# Design review: a minibinder for the Paenibacillus phage ABA sandwich domain-containing protein

Target sequence: MTLTREEILLLPPGRKLDRWIQEHIFKWIPWAEQRGDYATVVYQKPGEREPYMRTQRWEEAKKRHTIIPYSEIDFLLHAVYGDEDWSAEISAAWRIVERLKTTMDVSVYTDGNGKYASECGRWTVDDCNTAPEAICKSALLAVLNL

Starting binder: SKEKQKQILELLEALEKASKQILGELQEAIKEGDEDEIEEAIFNFESVFQDFLEILQEILNAQ

In silico complex, binder last:
């Protein structure tokens, strides 16, 4: 599925925005384990042989034929393992700044009205209630060239 | 709007189905005395419910 500028700007801070950060900026690979009427989503970080599995080994889950690409699930609700609070916590959001600072100019600032803005390269997002939100959204726009 | 009502009703049905599945998983884990599976079922319920709340908020905030 292709993200749009409008979708990114309208999405509130939360797990969905955080998952987009992990997938598009950090290139984590999402996998889904089907569990009947819901799915669990696990992430495999670059360079790791398998995703984090809370209690089950990856090989056993594959033998049960319960692991599929995340893009193939059609359940509305998921349990998600191993995500980070990018859009809620400044310490997590700053890791995005650290990743991007070697490839583009990054700034985070306020507007004097209690709102936050962030610029990643030529992409600016302003009027955010928090700095993590501004950082996440501007970084996504920059990386996706939106 | 009628579209929002439909979306919320579908989300509620999804929550009901997922919750029943997870509660079944928890009951089986307790019956077997599997502490790791008990912890996993509790985490799965919490995570699914958080997902539900975020989607509900998106629906309510849509223009």
């Amino acid at each position: 599925m292709t993200l749009t500028r409008e979708e990114i700007l309208l999405l509130p801070p939360g797990r969905k925005l955080d998952r987009w950060i992990q997938e598009h900026i950090f290139k984590w690979i999402p996998w889904a384990e089907q569990r009947g009427d819901y799915a669990t989503v696990v992430y495999q970080k670059p360079g790791e042989r398998e995703p984090y599995m809370r209690t089950q080994r990856w090989e056993e889950a594959k033998k049960r034929h319960t692991i599929i690409p995340y893009s193939e699930i059609d359940f509305l609700l998921h349990a998600v393992y191993g995500d980070e609070d990018w859009s809620a916590e400044i310490s997590a959001a700053w890791r995005i700044v650290e990743r991007l600072k070697t490839t583009m100019d990054v700034s985070v600032y306020t507007d004097g009205n209690g709102k936050y803005a962030s610029e990643c390269g030529r992409w600016t997002v302003d009027d955010c209630n928090t700095a993590p939100e501004a950082i996440c959204k501007s970084a996504l726009l920059a990386v996706l060239n939106l | 709007s009628k579209e929002k009502q439909k979306q919320i009703l579908e989300l509620l049905e999804a929550l009901e189905k997922a919750s029943k599945q997870i509660l079944g998983e928890l009951q089986e884990a307790i019956k077997e005395g599997d502490e790791d599976e008990i912890e996993e079922a509790i985490f799965n319920f919490e995570s699914v419910f958080q997902d539900f709340l975020e989607i509900l908020q998106e629906i309510l905030n849509a223009q």

The site centres on target Y38 and the stretch from F75 to Y81, which offer nonpolar side chains and backbone hydrogen-bond partners. Around them lie the target's charged R15, K16, R19, R35, D37 and R54. The 63-residue binder meets this surface with two helices. All structures and outcomes here are computed, and none is measured.

## Around target L77 and Y38

The first mutant is L15F+Q50E+D51S. Binder L15, on helix 1, rests on target L77. On helix 2, Q50 touches target R15, while D51 pairs with target R19 and hydrogen-bonds to the H78 backbone. With the starting design as the baseline, the mutant raises predicted affinity. F15 stays on target L77, E50 forms a salt bridge with target R15, and S51 gives up the aspartate's polar bonds. The new charge pair and larger nonpolar side chain may outweigh that loss. All three mutations carry forward.

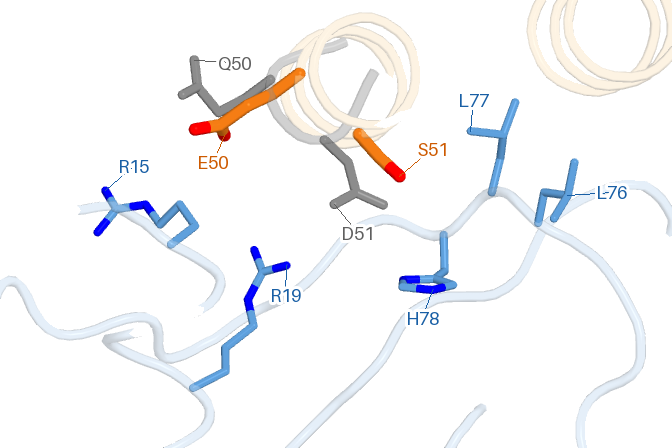
D51S and Q50E, with old side chains gray, new ones orange, and target R15, R19, L76, L77 and H78 blue. In every panel, a dashed line is a polar contact in that particular model; the description keeps to bonds found in a majority of the models.

F15Q+A18H+E40D changes helix 1 contacts with target L77 and Y38, and a helix 2 salt bridge to target R54. With it in place, predicted binding is far weaker than for the running best. No reliable complex emerges, but losing nonpolar cover over target L77 is a plausible cost.

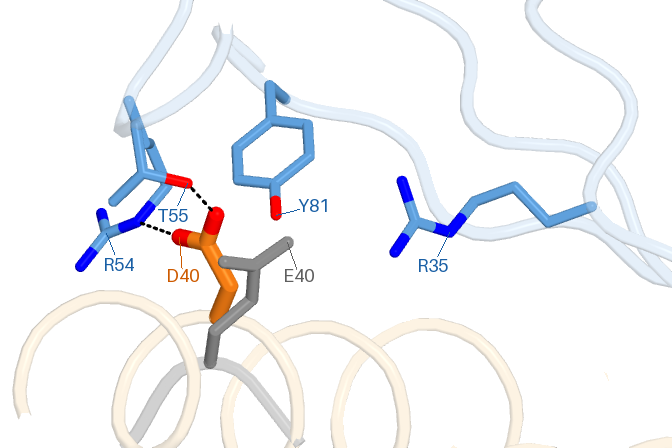
E40D beside target R35, R54, T55 and Y81.

In A14L+N44K+V48N, the original A14 grazes target L77, N44 hydrogen-bonds to target Y38 and Y81, and V48 sits against target L77, H78 and A79. When the mutant is modelled, the complex is greatly destabilized and its geometry uncertain. Lysine probably cannot replace the asparagine's bonds, and N48 puts a polar group on a largely nonpolar patch.

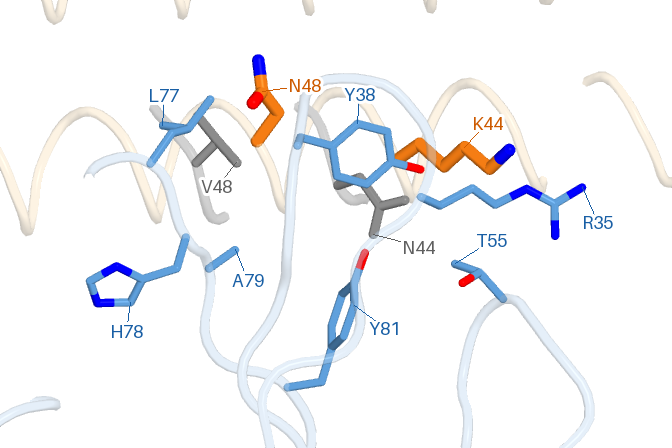
N44K and V48N with target Y38, L77, H78, A79 and Y81.

A14P+E37Q alters the light touch of A14 on target L77 and a helix 2 residue with no steady partner. Versus the running best, it is predicted to bind about equally well, and it is not kept. Contacts are unchanged, and proline's usual cost to a helix does not show here.

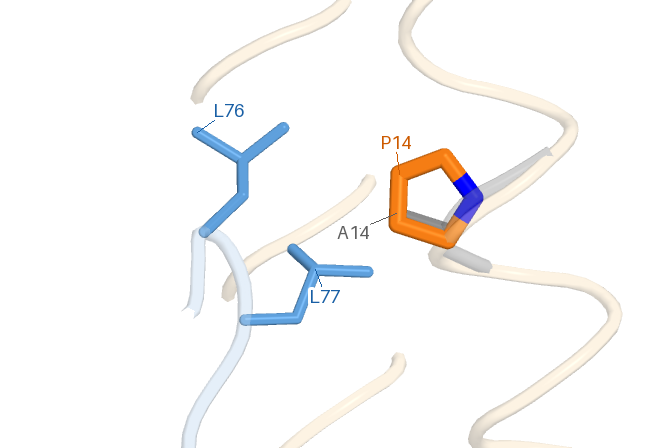
A14P near target L76 and L77.

## Helix 1 along target R35 to Y38

A18I+E25K+S51V replaces A18, which lies on target Y38, E25, which bonds to target R35 and Y38, and S51, which skims target L76 to H78. Against the running best, it sharply lowers predicted affinity and gives no dependable bound structure. K25 may repel target R35, and the branched residues may crowd the interface.

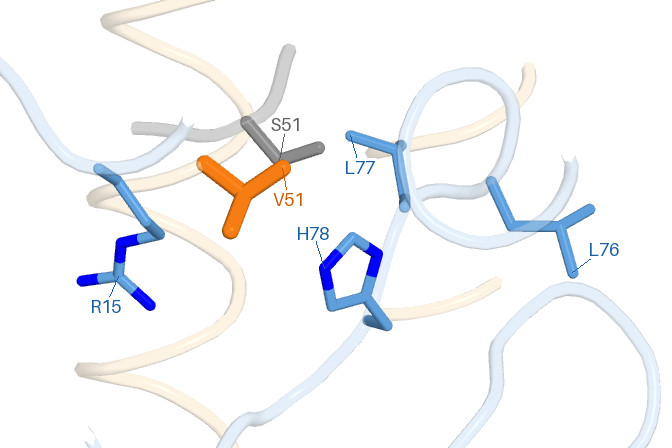
S51V with target R15, L76, L77 and H78.

I22M+E25D+I55T changes the same glutamate, along with isoleucines resting on target Y38 and L76. With these in place, predicted binding is weaker than for the running best. M22 and D25 still reach target Y38, but D25 lacks the salt bridge to target R35, and T55 has no steady contact. Shorter side chains at 25 and 55 likely fall short of their partners.

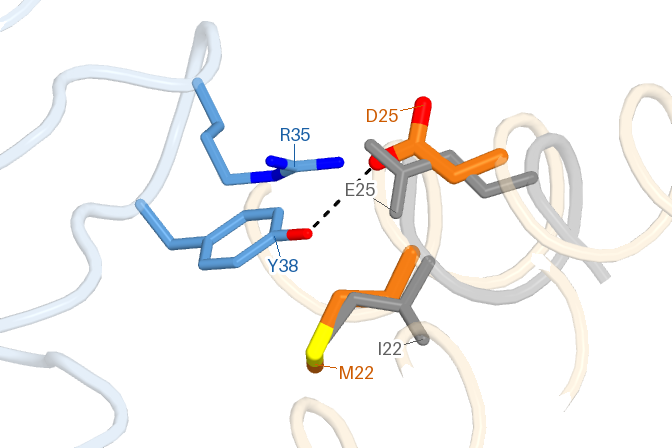
E25D and I22M beside target R35 and Y38.

A14N+A18P+E25P affects helix 1 residues facing target L77, Y38 and R35. Once modelled, the complex is strongly destabilized, with no trustworthy placement of the binder. Two prolines probably distort the helix where it meets target Y38.

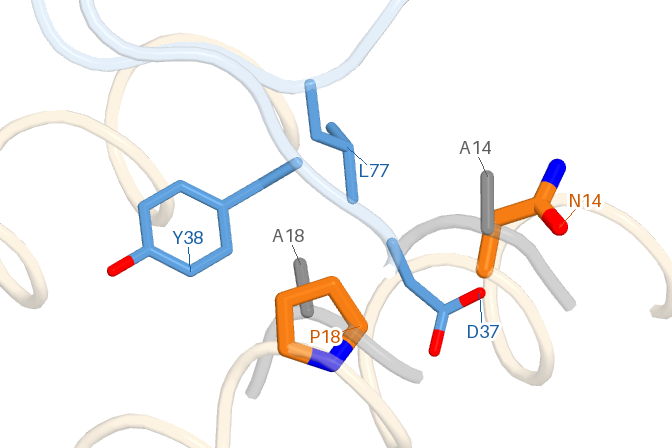
A18P and A14N near target D37, Y38 and L77.

Q21R+E25S+F43L replaces E25 together with Q21, which hydrogen-bonds to the target backbone at R35 and D37, and helix 2's F43, which covers target V80 and Y81. Versus the running best, it is predicted to bind far worse. R21 gains a salt bridge to target D37, but S25 disengages and L43 only brushes target Y81. The new pair apparently cannot offset the losses.

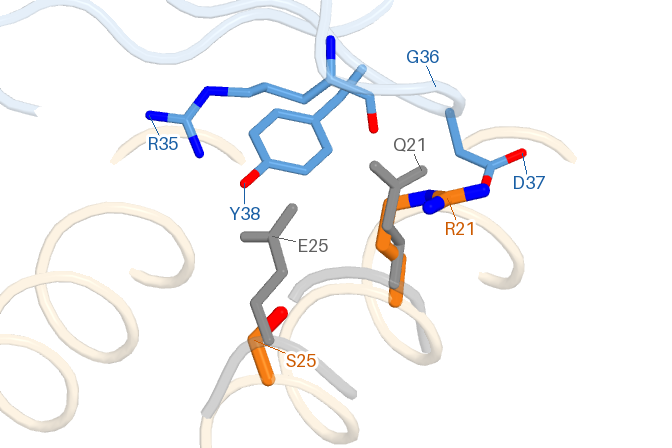
Q21R and E25S with target R35, G36, D37 and Y38.

## Beside target F75 to H78

A14K+I55L changes an alanine grazing target L77 and an isoleucine on target L76. With the running best as the baseline, it raises predicted affinity. L55 now leans on target F75, and K14 lightly touches target D37, F75 and L77. Leucine may fit better, or lysine may benefit from the nearby acid. Both carry forward.

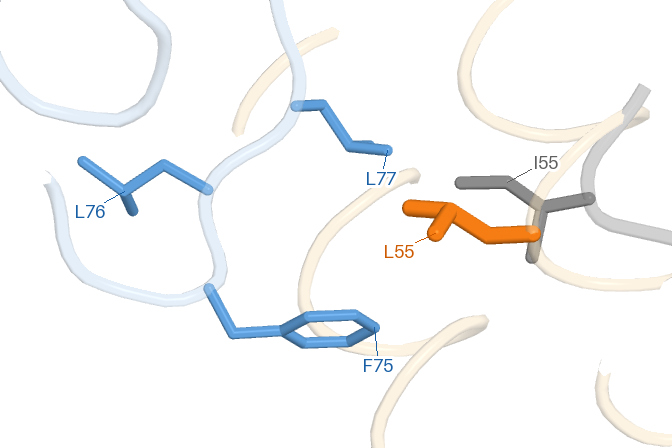
I55L beside target F75, L76 and L77.

Q7K+K14A+S51D changes the noncontacting Q7 and reverts K14 and S51, both in light contact around target L77. With it in place, predicted binding is weaker than for the running best. A14 meets target L76, D51 bonds to the target's H78 backbone, and polar contacts appear elsewhere, so the contacts do not explain the decline.

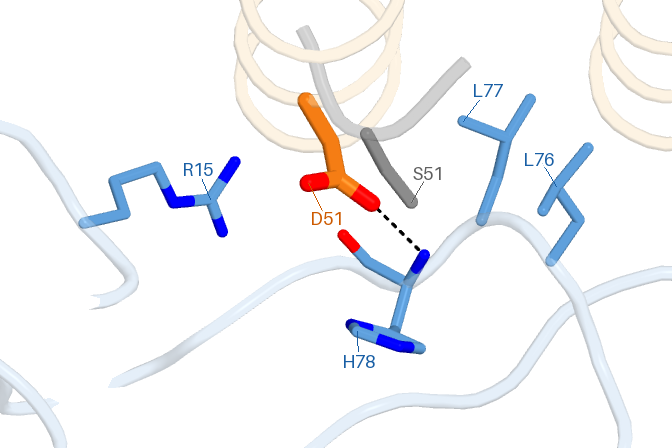
S51D with target R15, L76, L77 and H78.

K14A+S51E revisits those two lightly touching positions. In the model, the complex is destabilized. E51 only skims target R19, L77 and H78, and binder V48 leaves target Y38. This mutant and the previous one both remove K14 and put an acid at 51, so either change could be responsible.

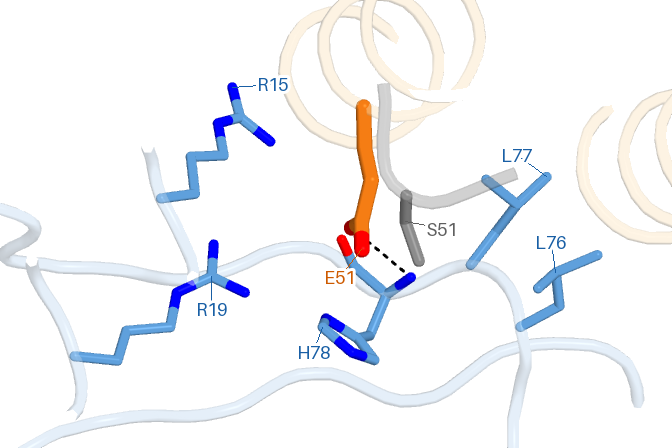
S51E with target R15, R19, L76, L77 and H78.

## Between target D37 and Y81

A18E+I22F+F43L replaces A18, close to target D37, I22, on target Y38, and F43, on target V80 and Y81. Versus the running best, it is predicted to bind far worse, and no reliable complex forms. E18 may repel target D37, and F22 may be too bulky.

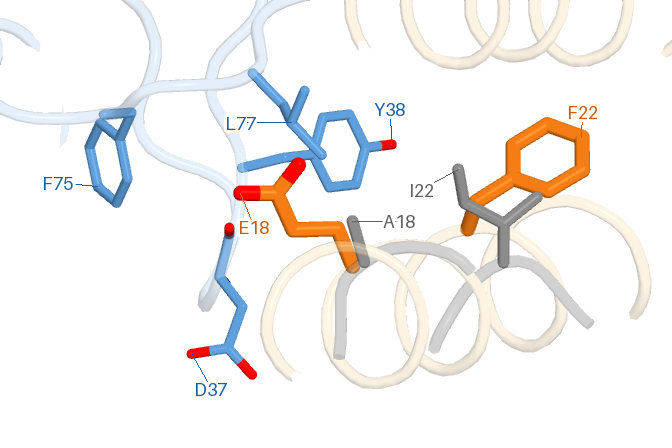
A18E and I22F near target D37, Y38, F75 and L77.

Q21E+F43L+F52A changes the backbone-binding Q21, along with F43 and a second helix 2 ring that covers target L77. Relative to the running best, it greatly lowers predicted affinity. L43 shifts to target R54, and A52 hardly reaches target L77. E21 loses the backbone bonds and sits near target D37, where its like charge probably adds to the cost.

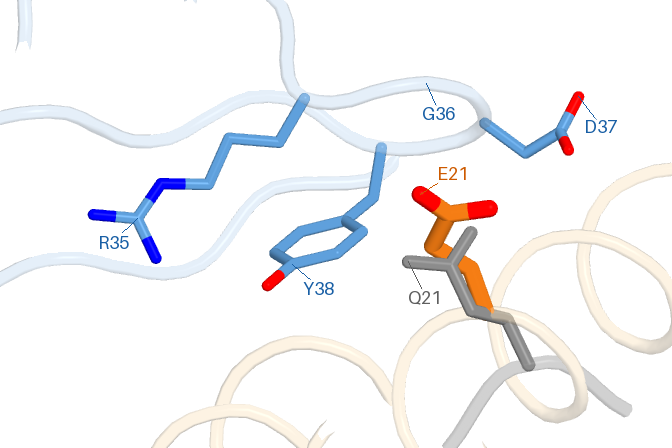
Q21E with target R35, G36, D37 and Y38.

K17R+I22Y alters helix 1 residues lying on target D37 and Y38, respectively. With both in place, predicted binding is much weaker than for the running best. R17 adds a salt bridge to target D37, but Y22 finds no steady contact. Lost packing against target Y38 is the likelier cause.

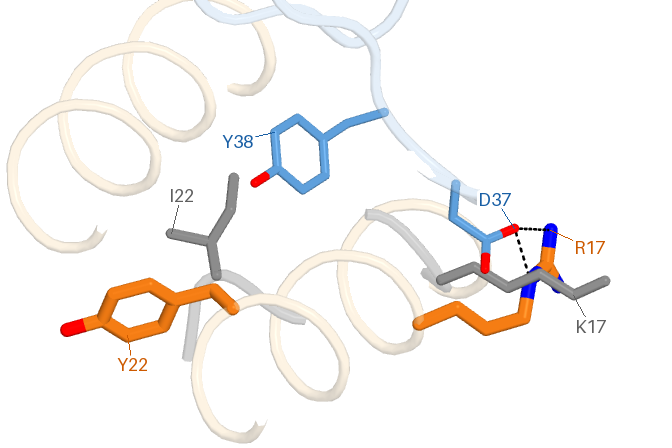
K17R and I22Y beside target D37 and Y38.

## Helix 2 near target R54

L11N+F43V replaces a helix 1 leucine grazing target L77 and the ring on target V80 and Y81. When it is modelled, the complex is heavily destabilized. N11 makes no steady contact, V43 meets target R54 and Y81, and binder E58 loses its salt bridge to target K16. Asparagine at 11 may also unsettle the binder's own fold.

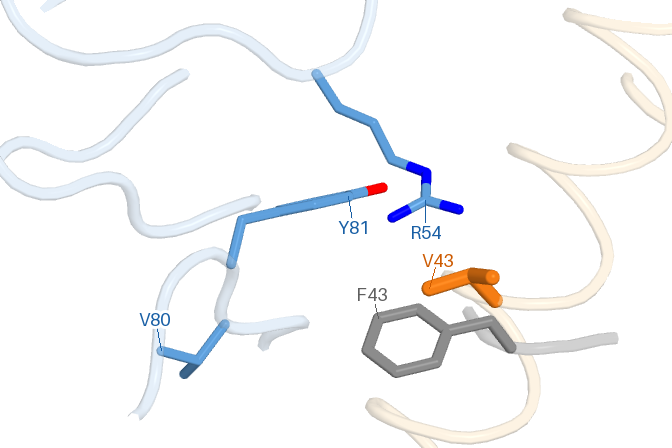
F43V with target R54, V80 and Y81.

E28K+E37Q+F43N changes the same ring and two glutamates without steady target partners. Versus the running best, it is predicted to bind better, and it is kept. K28 stays clear, while Q37 and N43 just reach target T55 and R54, respectively. These contacts do not explain the gain, but the ring is evidently dispensable in this combination.

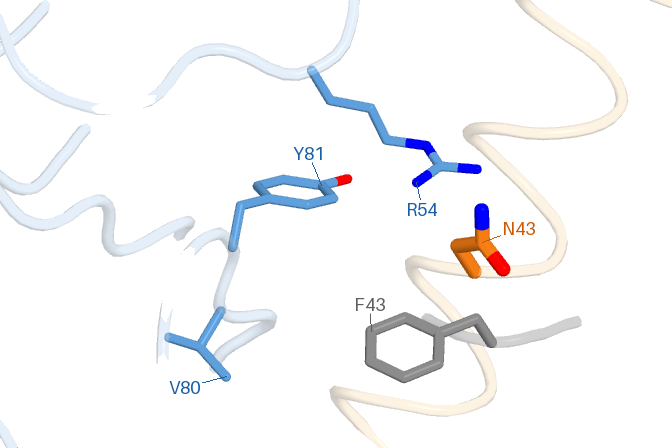
F43N with target R54, V80 and Y81.

## The whole interface

The overall best carries A14K+L15F+E28K+E37Q+F43N+Q50E+D51S+I55L and is predicted to bind far better than the start, with a confidently modelled interface.

Final binder: SKEKQKQILELLEKFEKASKQILGELQKAIKEGDEDQIEEAINNFESVFESFLELLQEILNAQ

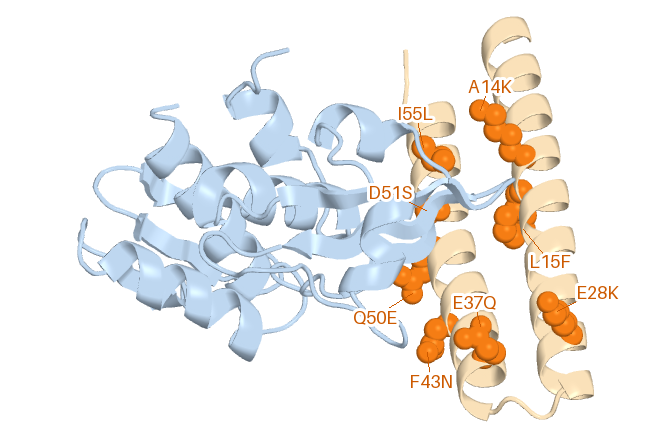
The final complex, with the target pale blue, the binder pale orange and side chains that differ from the start as orange spheres.

Because mutations always come in groups, preferences at single positions are inferences. The predictions favor nonpolar binder residues at the centre: F15, V48 and L55 over target L77 and its neighbours, and I22 on target Y38. They also favor a small A18 and hydrogen bonds from Q21 to the target backbone, from E25 to target Y38, and from N44 to target Y38 and Y81. At the rim, the best model pairs binder E39, E40, E50, E54 and E58 with target R54, R35, R15, R19 and K16, respectively.

Predicted binding falls in mutants with larger residues or proline at binder position 18, charge at 21, aromatics at 22, or any tested replacement of E25. It also falls with polar residues at 11, 15, 48 or 55, lysine at 44, or alanine at 52. Serine is the best-supported choice at 51, alongside K14, and position 43 need not be aromatic.